Biochemist: The target is a Clostridium protein containing a family 96 carbohydrate-binding module, and we may be seeing just one domain. The binder is a 73-residue minibinder.

Target sequence: MKLISVYPSSISVISRRFNEENFYENKYLPVGNVTGNDSNVFRTLMMFDIKDKVLGTYNIKSASLNFCVEKNIYNSKKISGNKIFLNENKKEYNPLSVNWNNAPNFEYTGKFLIIESNKDQEFVSVDVFDIVKKWIDYYENNYGLTLTGIEDIENCISIFSYSRNRNKPYLSLEVE

Starting binder: DDDDRFDRKFRWFIRIARSLISDFDGGDSESSRRFMASLFRLYFRAKRLNKKDRRKALFKLFNKILDFLVERR

Structure prediction before any mutation:
Amino acid sequence: MKLISVYPSSISVISRRFNEENFYENKYLPVGNVTGNDSNVFRTLMMFDIKDKVLGTYNIKSASLNFCVEKNIYNSKKISGNKIFLNENKKEYNPLSVNWNNAPNFEYTGKFLIIESNKDQEFVSVDVFDIVKKWIDYYENNYGLTLTGIEDIENCISIFSYSRNRNKPYLSLEVE
Amino acid sequence: DDDDRFDRKFRWFIRIARSLISDFDGGDSESSRRFMASLFRLYFRAKRLNKKDRRKALFKLFNKILDFLVERR
Repeated sequence: MKLISVYPSSISVISRRFNEENFYENKYLPVGNVTGNDSNVFRTLMMFDIKDKVLGTYNIKSASLNFCVEKNIYNSKKISGNKIFLNENKKEYNPLSVNWNNAPNFEYTGKFLIIESNKDQEFVSVDVFDIVKKWIDYYENNYGLTLTGIEDIENCISIFSYSRNRNKPYLSLEVE
Repeated sequence: DDDDRFDRKFRWFIRIARSLISDFDGGDSESSRRFMASLFRLYFRAKRLNKKDRRKALFKLFNKILDFLVERR
């Protein structure tokens, strides 16, 4: 048994308010909604190059997607914690130019994170075995993920770390 | 046209910043003043820049908003 870490080949942040702007490889990865008067929805897109890391000869036994939470803000009067939904992108996109207006359509995977803590620098994890298995079996259908949060309640936002030197998102793959 | 577009985007950043201050920090006036001052300093420096460097300035403005959120208690 062997564990493999796969880091994103690209990450881009998009924002509804800044609908024409691309935030490729941003320092922080916000997901959710910030203000109540003018909704500031943030989504984070990420791709993983699985083919080059797994070589097609490994048998995948488990897969998790891991994030480090820099900040988690939610309205405790309305919800008990933030939900971060994993959505599978339905078409190819250019991470260097993707924005709110040209982002790919996506489909909810059935997988989500609940983030209830306000502790800084906490790693959170979600099971993505079925998603990764599909990407390995059908390589041409791997267009990565779009992370979405609660977008209809103000001040429900999770901000994940993205840094060259630490705390990047990653897939943890158990292979044999 | 590029100057007008840059000014419109900055006004959007300012509206977001003021909304964040109102929503998260109704009582912390010193931290809010420092945040707003840093946005205006970056804006005025960026106005003298060419188109390429203005995109970098927008990126910095975006990240100042996120820094504010991350640093709040």

What is the site like?

Structural biologist: It spans target strands carrying Y28, V34, I73 and I159, and loops carrying F18, E21, F23 and N26. The binder presents helices 1 and 3 to it. All structures and binding effects here are computed predictions, not measurements.

Biochemist: Would the binder bind better or worse after V70Q?

Structural biologist: Far worse, by prediction. V70, on helix 3, rests against the target's Y28, E70 and I159. With glutamine, no reliable pose emerges, suggesting that a long polar side chain suits this largely nonpolar spot poorly.

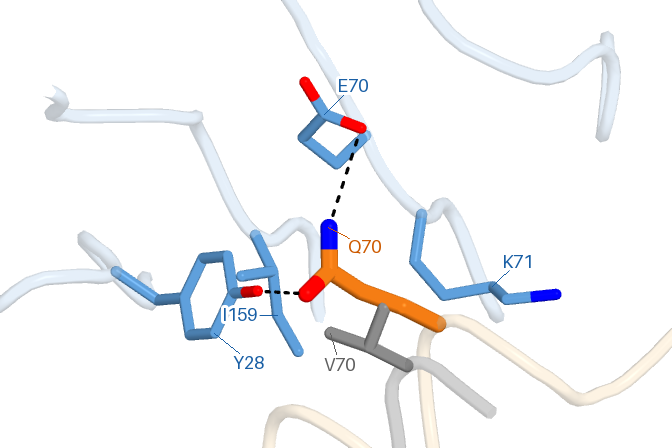
V70Q beside target Y28, E70, K71 and I159, with the old side chain gray, the new one orange and target residues blue. These views use one predicted model apiece and draw its polar contacts as dashes; the description keeps to bonds found in a majority of the models.

Biochemist: Is the F13K variant likely to gain or lose affinity?

Structural biologist: It is predicted to lose a great deal. F13, on helix 1, lies against the target's F18. Lysine trades that aromatic pairing for a charge, and the binder can no longer be placed with confidence.

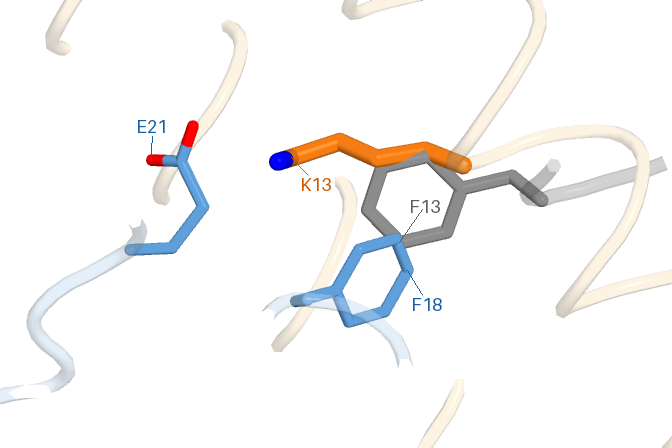
F13K with target F18 and E21.

Biochemist: Does L69I make the binder stickier?

Structural biologist: No, it is expected to be about equally sticky. Both isomers touch the target's I159 from helix 3, so the branching seems unimportant. The working design keeps leucine.

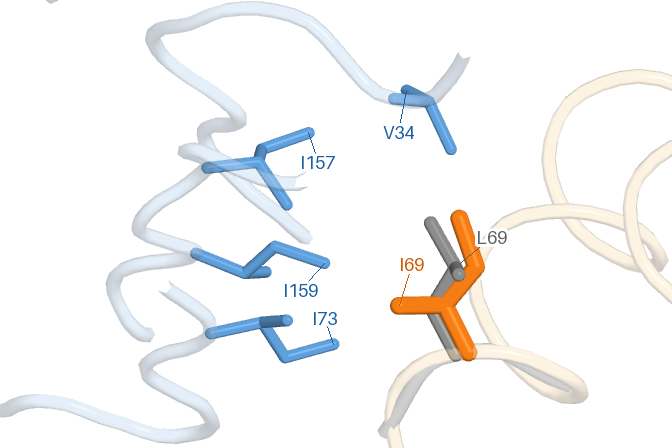
L69I with target V34, I73, I157 and I159.

Biochemist: Can F62Y be regarded as beneficial?

Structural biologist: No, it is predicted to be severely detrimental. F62, on helix 3, nestles among the target's V13, F23, N26 and F42. Tyrosine gives no dependable pose, perhaps because its hydroxyl finds neither room nor a partner there.

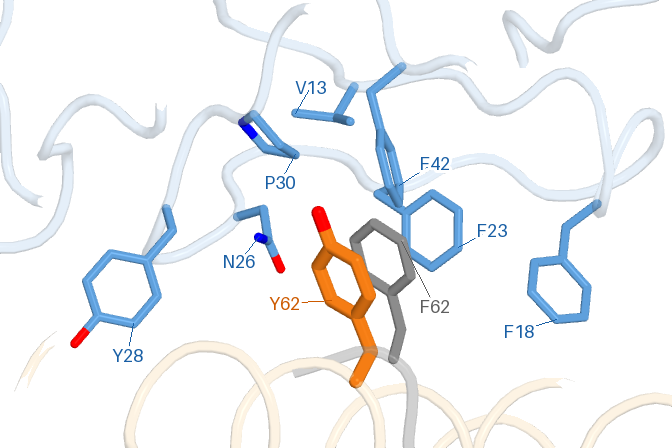
F62Y with target V13, F18, F23, N26, Y28, P30 and F42.

Biochemist: What's the likely effect of D23N+R72M?

Structural biologist: A predicted gain in binding, and this becomes the working design. On helix 1, D23 grazes the target's T35 and N155, while asparagine grazes only N155. In the binder's tail, residue 72 keeps its backbone hydrogen bond to the target's K71. Both changes remove a charge, but the contacts don't explain the gain, and neither can be credited alone.

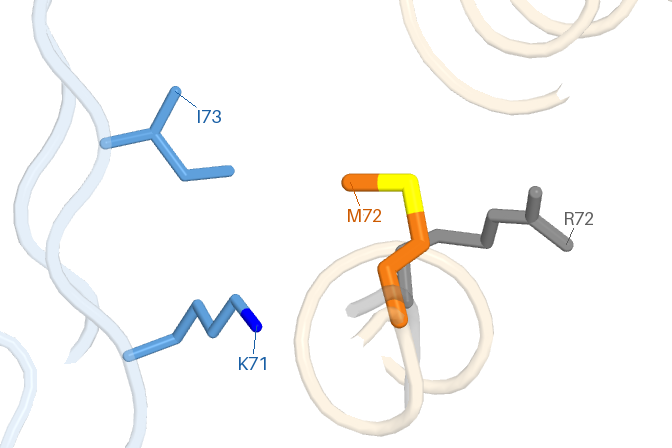
R72M with target K71 and I73.

Biochemist: Would binding be better or worse after L69N?

Structural biologist: Much worse, the predictions say. Asparagine gives up leucine's packing on the target's I159, and its backbone bonds to the target's K71. Contacts shift elsewhere too, with the binder's F62 leaving the target's V13. New polar contacts apparently cannot replace the hydrophobic ones.

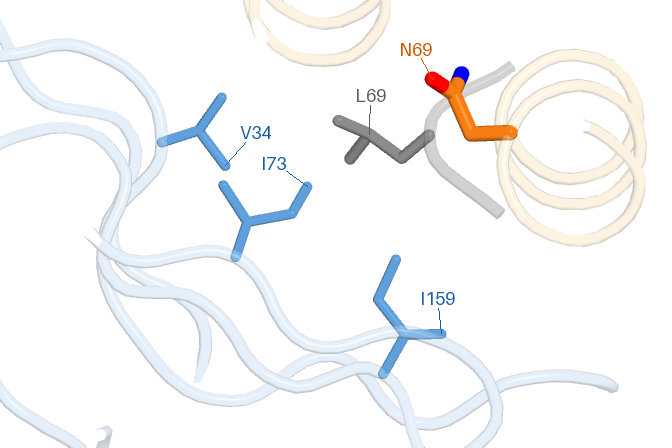
L69N with target V34, I73 and I159.

Biochemist: Assess whether F59K is likely to gain or lose affinity.

Structural biologist: Likely neither, as the computed affinity holds. F59, on helix 3, leans on the target's N22 and F23. Lysine still reaches F23 and hydrogen-bonds to the N22 backbone, which may offset losing the ring. The working design keeps F59.

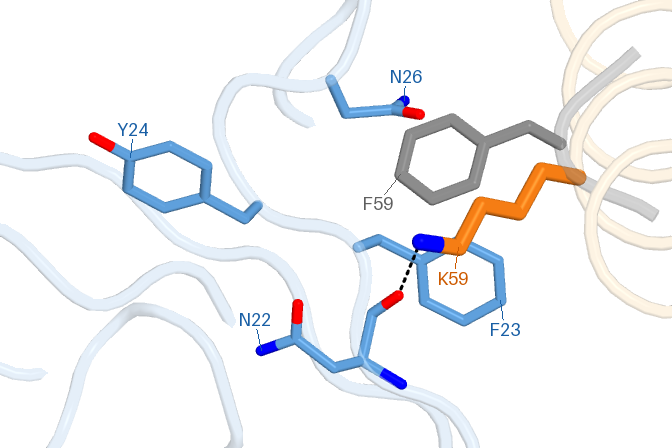
F59K with target N22, F23, Y24 and N26.

Biochemist: Does N63L make it stickier?

Structural biologist: No, it is expected to be far less sticky. N63, on helix 3, hydrogen-bonds to the target's N26. Leucine's side chain cannot, and the pose becomes uncertain, so that bond may help position the helix.

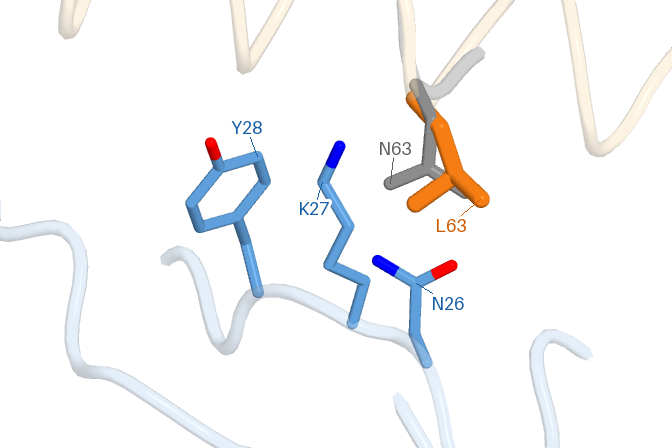
N63L, with the variant laid onto the earlier design's pose, beside target N26, K27 and Y28.

Biochemist: Is V70I beneficial for engaging the target?

Structural biologist: No, it is predicted to be inconsequential. Isoleucine meets the same target residues as valine: Y28, E70 and I159. Set beside the glutamine result, this suggests that nonpolar character matters more than exact size. Valine stays.

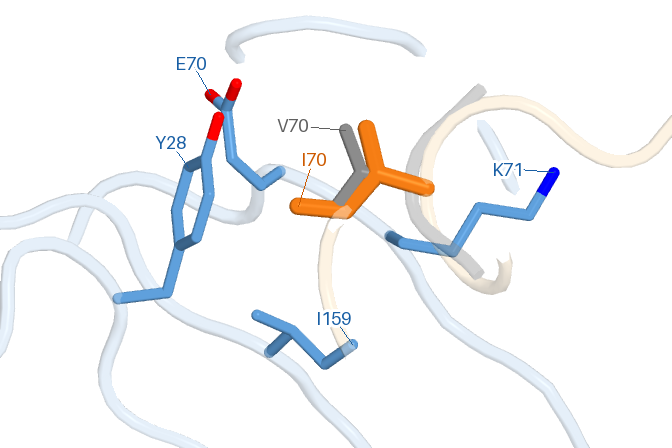
V70I with target Y28, E70, K71 and I159.

Biochemist: What's the likely effect of K9L?

Structural biologist: The change is predicted to give stronger binding, so it joins the working design. K9, on helix 1, forms a salt bridge with the target's E21. Leucine instead packs against E21 and the target's F18, while the binder's R5 takes up the salt bridge. The gain plausibly comes from covering more of the ring while keeping a charge pair.

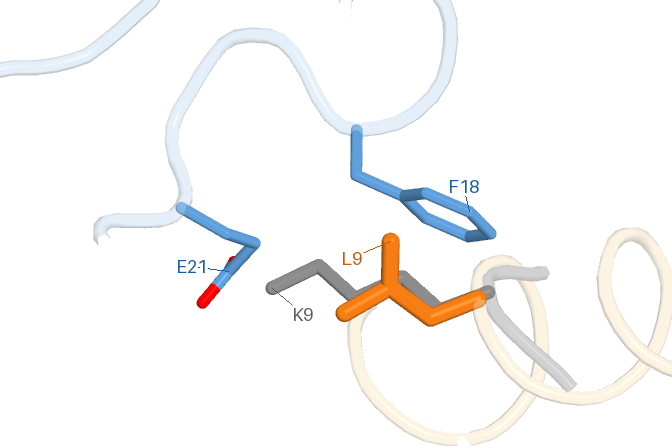
K9L with target F18 and E21.

Biochemist: Better or worse after S19D?

Structural biologist: Better, by prediction, and it is carried forward. Serine and aspartate both touch the target's T35 from helix 1, so the local contact doesn't explain it. Elsewhere, the binder's R5 bonds to the target's E20 backbone, and its L20 and L69 meet the target's V34 and I73, respectively. The binder may simply sit more snugly.

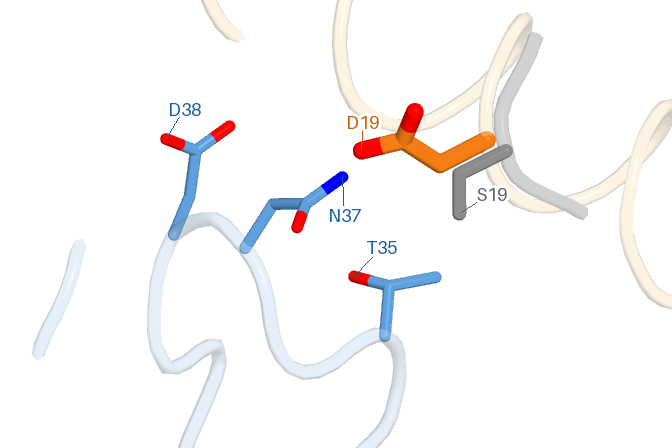
S19D with target T35, N37 and D38.

Biochemist: Is L69A likely to gain or lose affinity?

Structural biologist: It is expected to lose heavily. L69 now covers the target's V34, I73 and I159, whereas alanine only brushes its K71 and I159. Together with the isoleucine and asparagine variants, this suggests the position needs both bulk and hydrophobicity.

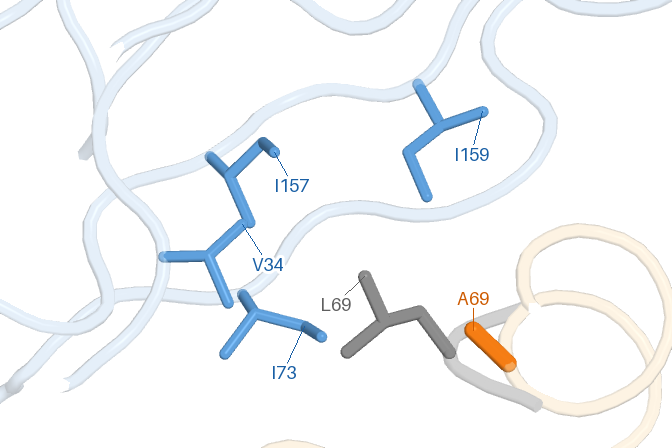
L69A with target V34, I73, I157 and I159.

Biochemist: Does F44E make the binder stickier?

Structural biologist: No, it is modelled as less sticky. Neither residue at this helix 2 position makes lasting contact with the target, yet the binder's L69 and M72 both lose the target's I73. The effect is presumably indirect, perhaps through disturbed packing between the binder's helices.

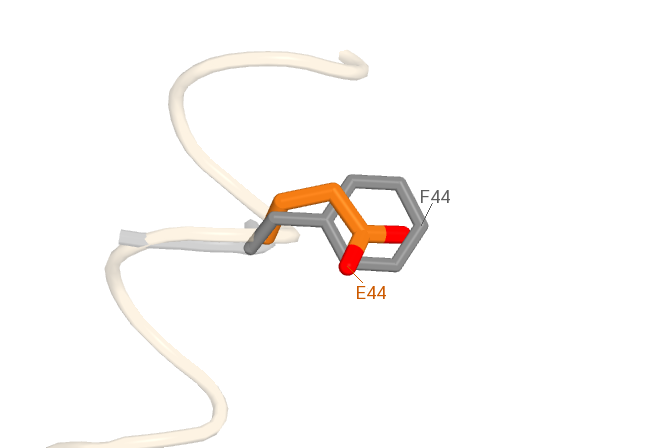
F44E, with no target residue near enough to draw.

Biochemist: Can F59K be regarded as beneficial in the present working design?

Structural biologist: No, here it is predicted to be detrimental. Lysine keeps phenylalanine's contact with the target's F23 and bonds to the target's Y24 backbone. But on helix 1, R5, L9 and L20 lose contacts with the target's E20, E21 and V34, respectively. A change tolerated earlier seems to unsettle the fit reached since K9L and S19D.

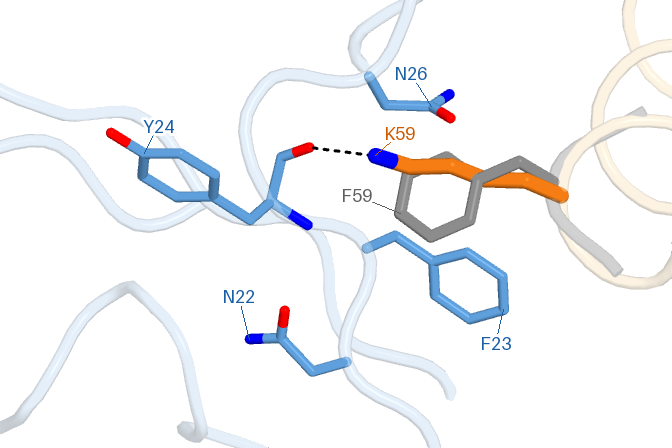
F59K with target N22, F23, Y24 and N26.

Biochemist: What's the likely effect of F13M?

Structural biologist: A predicted loss in binding. Methionine still touches the target's F18, but the binder's L69 and M72 slip off the target's I73. Since lysine also fares badly, a rigid aromatic ring may hold helix 1 better than a flexible chain does.

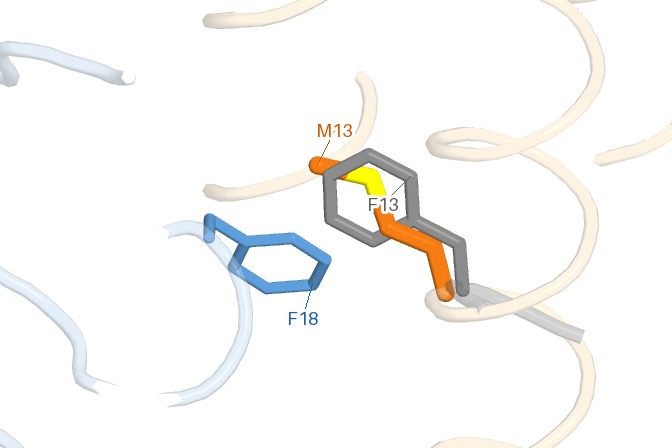
F13M with target F18.

Biochemist: Would it bind better or worse after W12G?

Structural biologist: Neither, it is expected to be similar. W12, on helix 1, lies against the target's R17 and F18, which glycine hardly reaches. The contacts don't explain why losing so large a ring costs so little. The working design keeps W12.

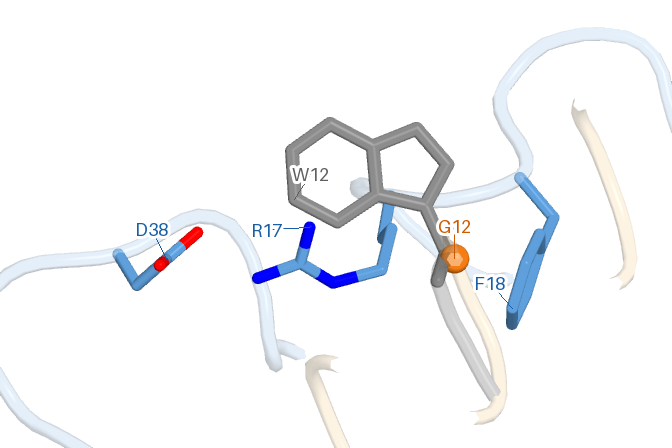
W12G with target R17, F18 and D38.

Biochemist: Which design is best overall?

Structural biologist: The one carrying K9L+S19D+D23N+R72M. It is predicted to bind far better than the start, with a confidently modelled interface.

Final binder: DDDDRFDRLFRWFIRIARDLISNFDGGDSESSRRFMASLFRLYFRAKRLNKKDRRKALFKLFNKILDFLVEMR

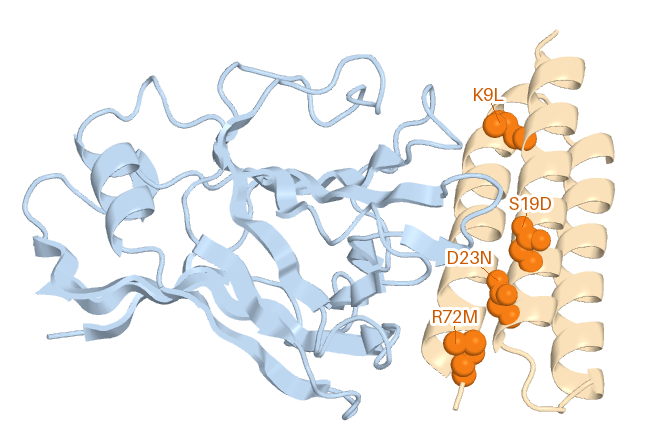
The final complex, with the target pale blue, the binder pale orange and side chains that differ from the start as orange spheres.

Biochemist: So what does this target want from a binder?

Structural biologist: The predictions favor hydrophobic coverage with well-placed polar contacts. On helix 3, that means phenylalanine at 62 against the target's V13, F23 and F42, and asparagine at 63 for its N26. Around the target's I159, they favor leucine or isoleucine at 69 and valine or isoleucine at 70. Phenylalanine is the safer choice at 59.

On helix 1, they favor phenylalanine at 13 and leucine at 9 around the target's F18, with the binder's R5 pairing with the target's E21, while W12 looks dispensable. Aspartate at 19 helps, as does D23N+R72M taken together, though the reasons are less clear.

They argue against polar side chains at 69 or 70, alanine at 69, tyrosine at 62, leucine at 63, and lysine or methionine at 13. Even away from the interface, they favor keeping the binder's F44 over introducing glutamate.